# Minibinder variants against a phage tail assembly protein

Target, a phage tail assembly protein: MSDTTFPLSKPITAHDEELTALTLRKLGPADARAVRALPYHIASDESVHIDPEAAAKYIVRMARIPMSSVDQLELSDFNGLAWMVAGFFLNQGSGPTTSSEGSSTTLPTSGA

Starting minibinder, 63 residues: SNKAERMVAKLAEMFGGDKAMMKAQADAIVNGEKDGPYGWLTKKFQRFSEDEKRRFIRLVKAL

The predicted pose of the binder on its target:
Amino acid sequence: MSDTTFPLSKPITAHDEELTALTLRKLGPADARAVRALPYHIASDESVHIDPEAAAKYIVRMARIPMSSVDQLELSDFNGLAWMVAGFFLNQGSGPTTSSEGSSTTLPTSGA
Amino acid sequence: SNKAERMVAKLAEMFGGDKAMMKAQADAIVNGEKDGPYGWLTKKFQRFSEDEKRRFIRLVKAL
Repeated sequence: MSDTTFPLSKPITAHDEELTALTLRKLGPADARAVRALPYHIASDESVHIDPEAAAKYIVRMARIPMSSVDQLELSDFNGLAWMVAGFFLNQGSGPTTSSEGSSTTLPTSGA
Repeated sequence: SNKAERMVAKLAEMFGGDKAMMKAQADAIVNGEKDGPYGWLTKKFQRFSEDEKRRFIRLVKAL
């Protein structure tokens, strides 16, 4: 499976390098265990809402950049990345046949 | 109902109002593309009525 490239609207510095795009690796169970939260929640009207804190932690892992580099992102770029993070979870099967709720509430861990 | 308008608004939220990115993703949605991080939007669109689907397409063309 190939990585996804996300072009940035402004450069950021990561690992002493200037980046104009991020290469986003696929997330796996180890990433979910490390972050211990879903990057989103689904309201009763099926609206998806980002959890920015959890989303930022996933961006660190996906793009292989430190949190200080995530903090350099233009807000629009952060927002786009956060939605991509949520999409990887939403697509990969919170549940096989979803109606309104349930499939995206599995295994949120808030305590660590 | 205003499902079409809400989906365009969601795209604007997701892409910061960048019309080129919104249109590219909307085209992917209309074409039924489910691969990648936005397949959940395609699935949501496929549950729209035919009237809402046509309205979404019109709104996207007007971007």

The site has a helical part, which includes target residues S76, N79, W83, M84, L90 and N91, and a strand part, which includes E46 and V48. In the starting design, the binder's first helix brings K10, E13 and M14 against target W83. Binder loop residues G36 and P37 meet target N91 and M84, respectively. From the binder's third helix, W40 lies against target V48, W83 and L90, while K44 reaches the backbone of target E46.

All structures and changes in binding described here are computed, not measured. Each round makes one or more substitutions in the parent, meaning the best design so far, and is compared with it.

## The loop beside target N91

Round 1 makes G36Q+K43A, and binding is expected to stay about level with the parent. Binder position 36 hydrogen-bonds to target N91 through its backbone, which glutamine can do as well as glycine. K43, in the binder's third helix, only grazes N91, and alanine there has no lasting contact. The binder shifts on the target, and its G39 gains a backbone hydrogen bond to N91, with no net predicted benefit. Neither substitution is kept.

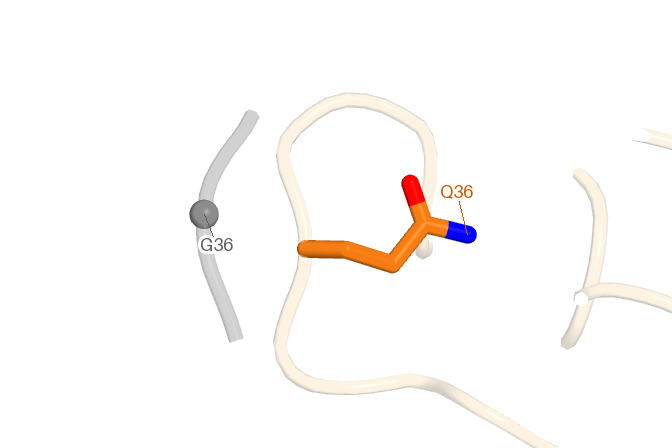
G36Q is shown with the old residue in gray and the new one in orange; target residues, blue in close-ups, are too distant to be drawn here. Each close-up shows one of several predicted models, with close polar atoms joined by dashes; the description keeps to bonds found in a majority of the models.

## The first helix and the loop after it

Round 2 makes K10R+E13K, a variant predicted to lose affinity for the target. In the parent, both binder residues rest against target W83. K10 also hydrogen-bonds to the backbone of target V48, and the backbone of E13 bonds to target N79. The variant cannot be placed on the target with confidence, so its contacts are unknown. The bulkier charged group at 10 or the reversed charge at 13 could be responsible, and this round does not separate them. The parent stays.

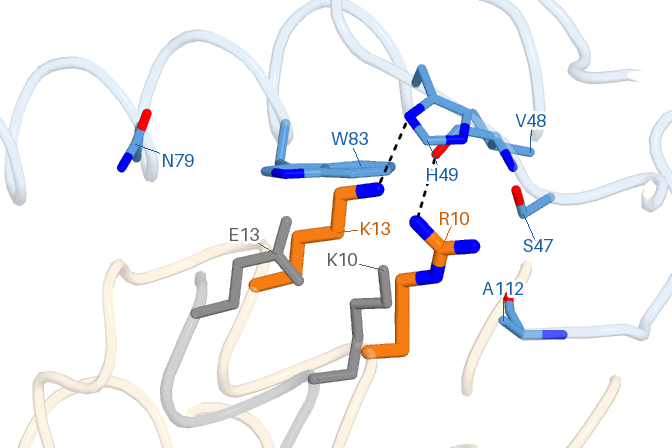
K10R+E13K is shown with nearby target residues, including V48, H49, N79 and W83.

Round 3 sets G16T against the parent: stronger predicted binding. Glycine, in the loop after the binder's first helix, has no side chain and makes no stable contact. Threonine rests against target S76, so the gain plausibly comes from extending the interface along the helical part of the site. G16T is carried forward.

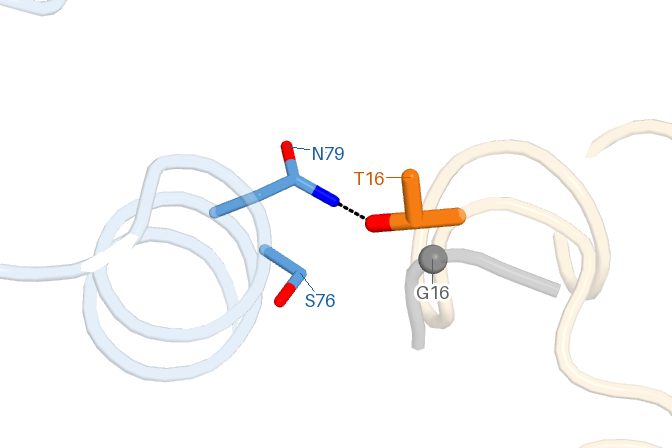
G16T is shown with target S76 and N79.

## The strand edge and the second helix

With K44R in round 4, binding is expected to increase greatly over the parent. Although K44 of the binder's third helix reaches target E46 in the starting design, it holds no steady contact in the current parent. Arginine forms a hydrogen bond to the E46 backbone. Its long side chain ends in a broad guanidinium group, which probably reaches a backbone carbonyl more reliably than the amine of lysine does. Binder P37 loses a backbone hydrogen bond to target N91, evidently a tolerable cost. K44R is carried forward.

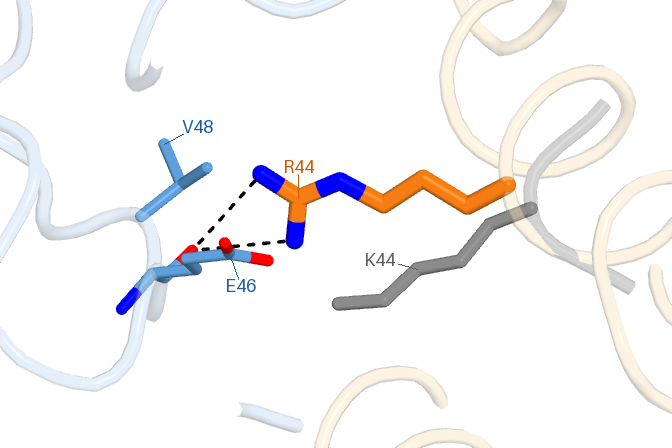
K44R is shown with target E46 and V48.

Round 5 makes I29M, which is predicted to gain affinity. Position 29 lies in the binder's second helix, and neither residue makes lasting contact with the target, so the contacts do not explain the result. A change in the binder's internal packing is one possibility. I29M joins G16T and K44R in the parent.

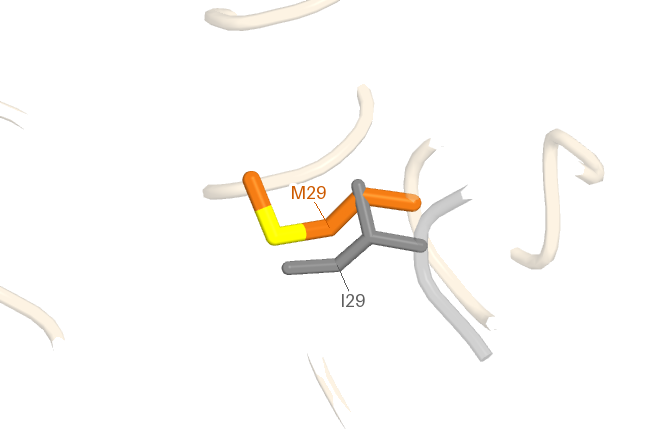
I29M is shown with no target residue near enough to be drawn.

## Around target V48 and W83

Round 6 compares K10V with the parent: much weaker modelled binding. Binder K10 does two jobs, lying against target W83 and hydrogen-bonding to the backbone of target V48. Lysine suits this spot because it has a long hydrocarbon stem and a polar tip. Valine is short and has no side-chain donor, so it presumably cannot link the helical and strand parts of the site. The variant has no reliable bound arrangement, and K10 stays.

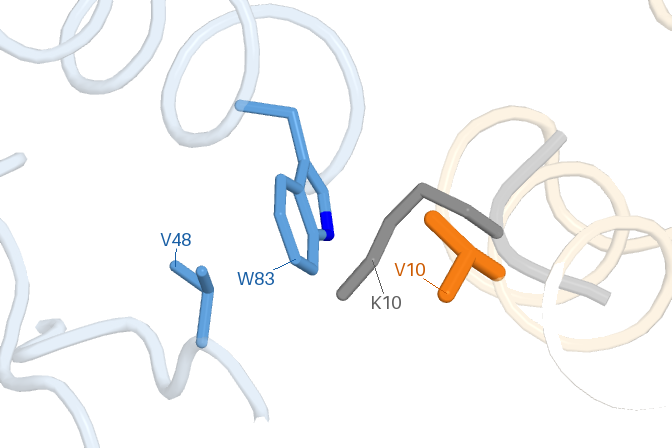
K10V is shown with target V48 and W83.

Once W40F is made in round 7, binding is expected to fall far below the parent's. Binder W40 sits against target V48, W83 and L90, and its backbone hydrogen-bonds to target N91. With phenylalanine, the binder's position becomes uncertain. The smaller ring is still aromatic but probably cannot span this hydrophobic patch as the indole does. W40 stays.

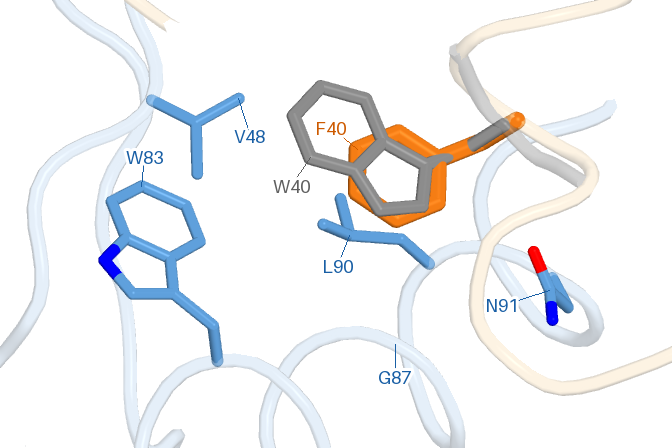
W40F is laid onto the parent's pose, with target V48, W83, G87, L90 and N91.

## Beside target E46 and N79

Round 8 makes R44I, a variant predicted to lose affinity. In the parent, binder R44 both leans on target E46 and hydrogen-bonds to its backbone. Isoleucine keeps no stable contact, and the binder shifts. A short, branched hydrocarbon seems to offer neither the reach nor the donor that this strand calls for. R44 stays.

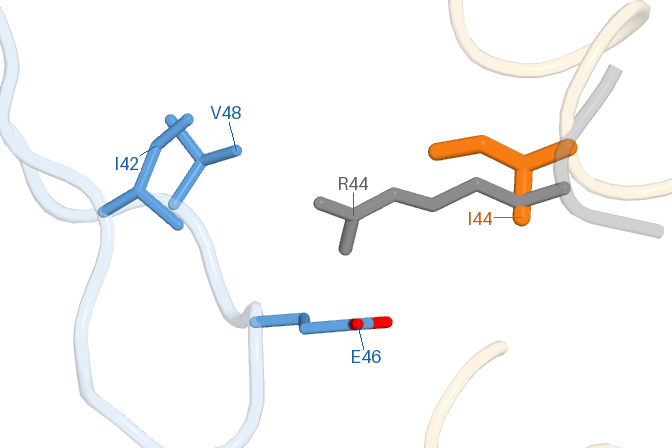
R44I is shown with target I42, E46 and V48.

Round 9 puts M14Q against the parent: far weaker predicted binding. M14, in the binder's first helix, presses against target W83, and its backbone hydrogen-bonds to target N79. Glutamine is similar in length but ends in a polar amide, and the variant cannot be confidently placed. This suggests that the contact with W83 depends on methionine's nonpolar character as well as its reach. M14 stays.

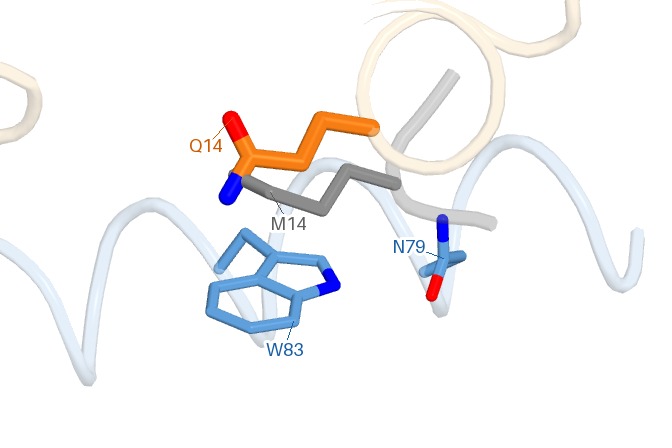
M14Q is shown with target N79 and W83.

With R44N in round 10, binding is expected to decrease sharply relative to the parent. The packing and hydrogen bond between binder R44 and target E46 disappear, asparagine finds no steady partner, and the binder again shifts. Asparagine can donate hydrogen bonds but is much shorter than arginine. Taken with lysine and isoleucine, it suggests that position 44 does best with both length and a guanidinium tip. The parent is unchanged.

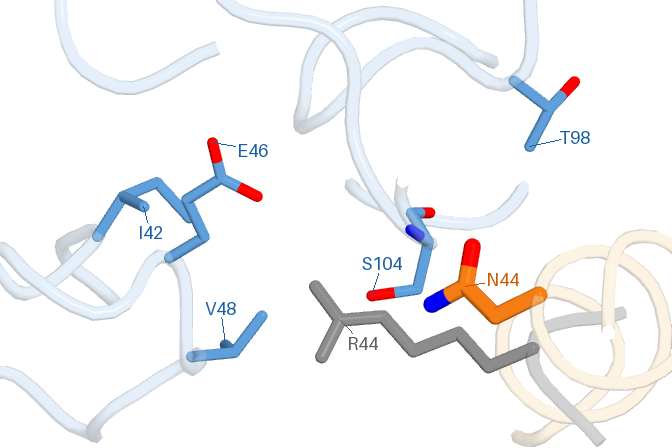
R44N is shown with nearby target residues, including I42, E46 and V48.

## The helical face from target S76 to M84

Round 11 makes T16N+Y38F, and the variant is predicted to gain affinity. Both positions lie in binder loops. In this parent, T16 touches target S76 and hydrogen-bonds to target N79. Asparagine keeps those contacts and adds a hydrogen bond to the S76 backbone. Y38 only brushes target G80, W83, M84 and N91, whereas phenylalanine settles against W83 and M84.

An amide suits the polar end of the site, and a ring without a hydroxyl may sit more easily on the hydrophobic part. Either or both could account for the gain, since neither is tried alone. Both are carried forward.

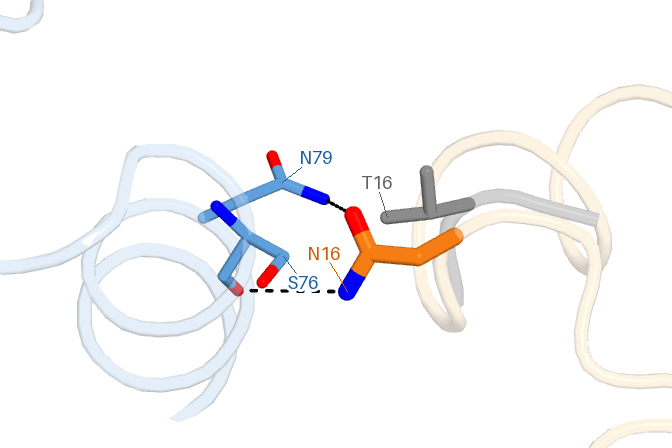
T16N is shown with target S76 and N79.

Round 12 weighs M14Y against the new parent: much weaker expected binding. Binder M14 still lies against target W83, while the tyrosine variant has no dependable placement. An aromatic ring might seem a natural partner for tryptophan, but this bulky, rigid side chain probably fits poorly in a space that flexible methionine can adapt to. The substitution is dropped.

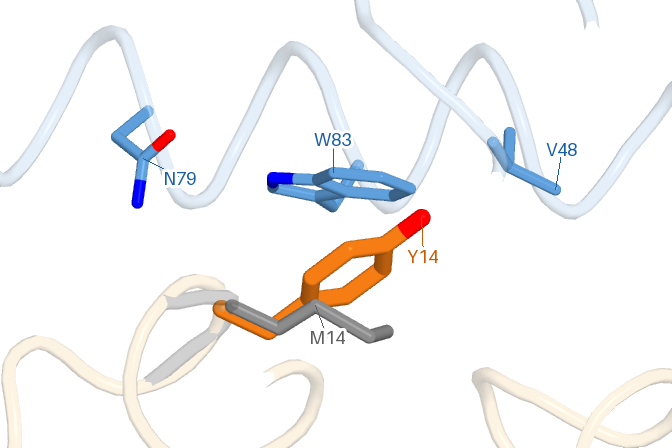
M14Y is laid onto the parent's pose, with target V48, N79 and W83.

Once K3L+M14S is made in round 13, binding is expected to drop steeply from the parent's. K3, near the start of the binder's first helix, has no lasting target contact, whereas M14 rests on target W83. The variant's bound position is uncertain. Small, polar serine is the likelier cause, given the other results at position 14, although an effect of K3L cannot be excluded. Neither is kept.

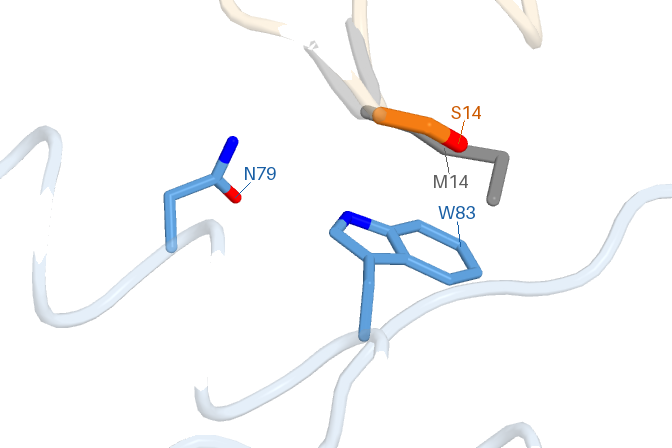
M14S is laid onto the parent's pose, with target N79 and W83.

## The third helix and the loop before it

Round 14 makes R47Q, which is predicted to keep roughly the parent's affinity. Position 47 lies about a turn beyond R44 in the binder's third helix, and neither arginine nor glutamine holds a contact with the target. Removing the positive charge here appears to matter little. The parent stays.

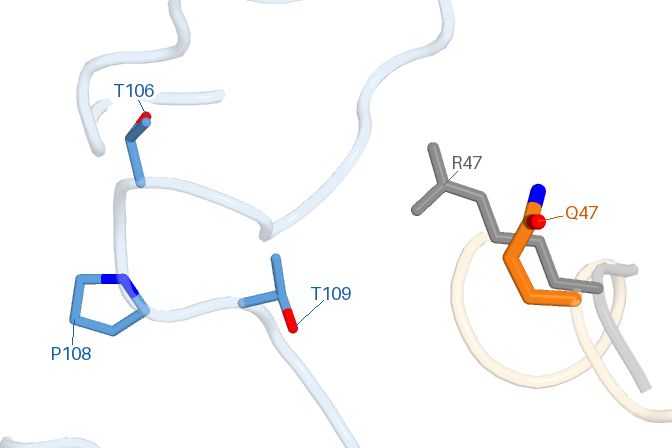
R47Q is shown with target T106, P108 and T109.

Round 15 sets R47H against the parent: about equivalent in predicted binding. Histidine, like the arginine it replaces, has no steady partner on the target. Quite different side chains therefore fare alike at binder position 47, as would be expected outside the working interface. R47 is retained.

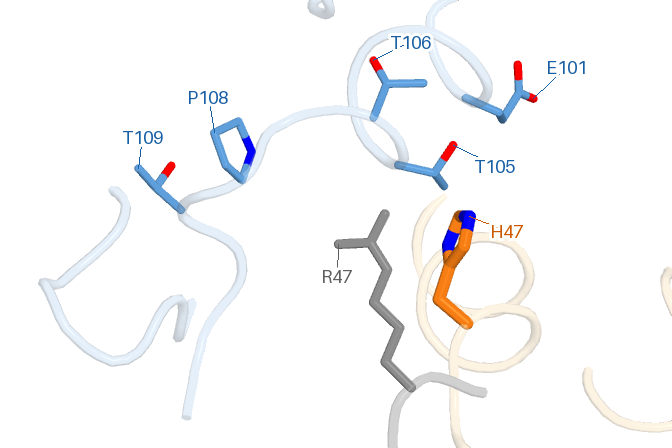
R47H is shown with target E101, T105, T106, P108 and T109.

With F38A in round 16, binding is expected to decrease greatly relative to the parent. Binder F38 lies against target W83 and M84, and cutting it back to a methyl group leaves a variant that cannot be reliably positioned. The ring probably supplies important hydrophobic contact and may also support the shape of its loop. This argues for a large side chain here, without showing how much of the gain in round 11 belongs to Y38F. F38 stays.

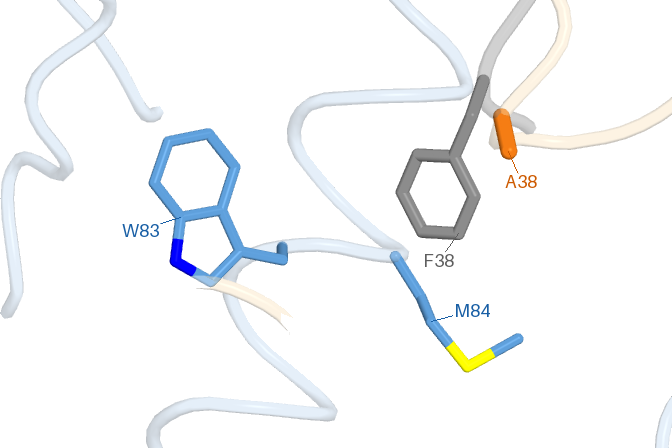
F38A is shown with target W83 and M84.

## The whole interface

The best design overall is the round 11 variant, which differs from the start by G16N+I29M+Y38F+K44R. It is predicted to bind far better than the starting design, and its interface is modelled with confidence.

Its sequence: SNKAERMVAKLAEMFNGDKAMMKAQADAMVNGEKDGPFGWLTKRFQRFSEDEKRRFIRLVKAL

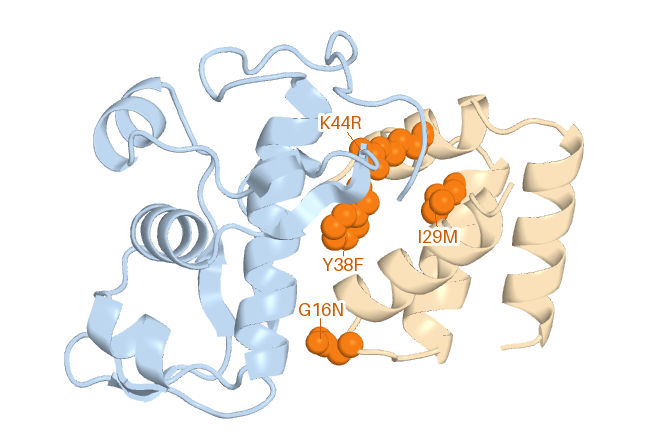
The whole final complex is shown with the target in pale blue, the binder in pale orange and the side chains that differ from the start as orange spheres.

The predictions favor a binder that surrounds target W83 with well-fitted nonpolar surfaces. Binder position 14 does best with flexible methionine, position 38 with a phenyl ring that also covers target M84, and position 40 with tryptophan extending to target V48 and L90. Lysine at binder position 10 adds packing on W83 while bonding to the V48 backbone.

Around this center, the predictions favor hydrogen bonds. Arginine at binder position 44 reaches the backbone of target E46, and a small polar residue at 16, asparagine in the best design, meets target S76 and N79. The binder's own backbone bonds to target N79 from E13, and to target N91 from G36, P37, G39 and W40. Methionine at binder position 29 is favored for reasons the contacts do not reveal, while position 47 tolerates the substitutions tried.

The changes to avoid, on these predictions, are polar or bulky aromatic replacements for binder M14, smaller side chains at 38 or 40, and short ones at 10 or 44. Even a substitution that preserves length or aromatic character, such as M14Q or W40F, can carry a large predicted cost next to target W83.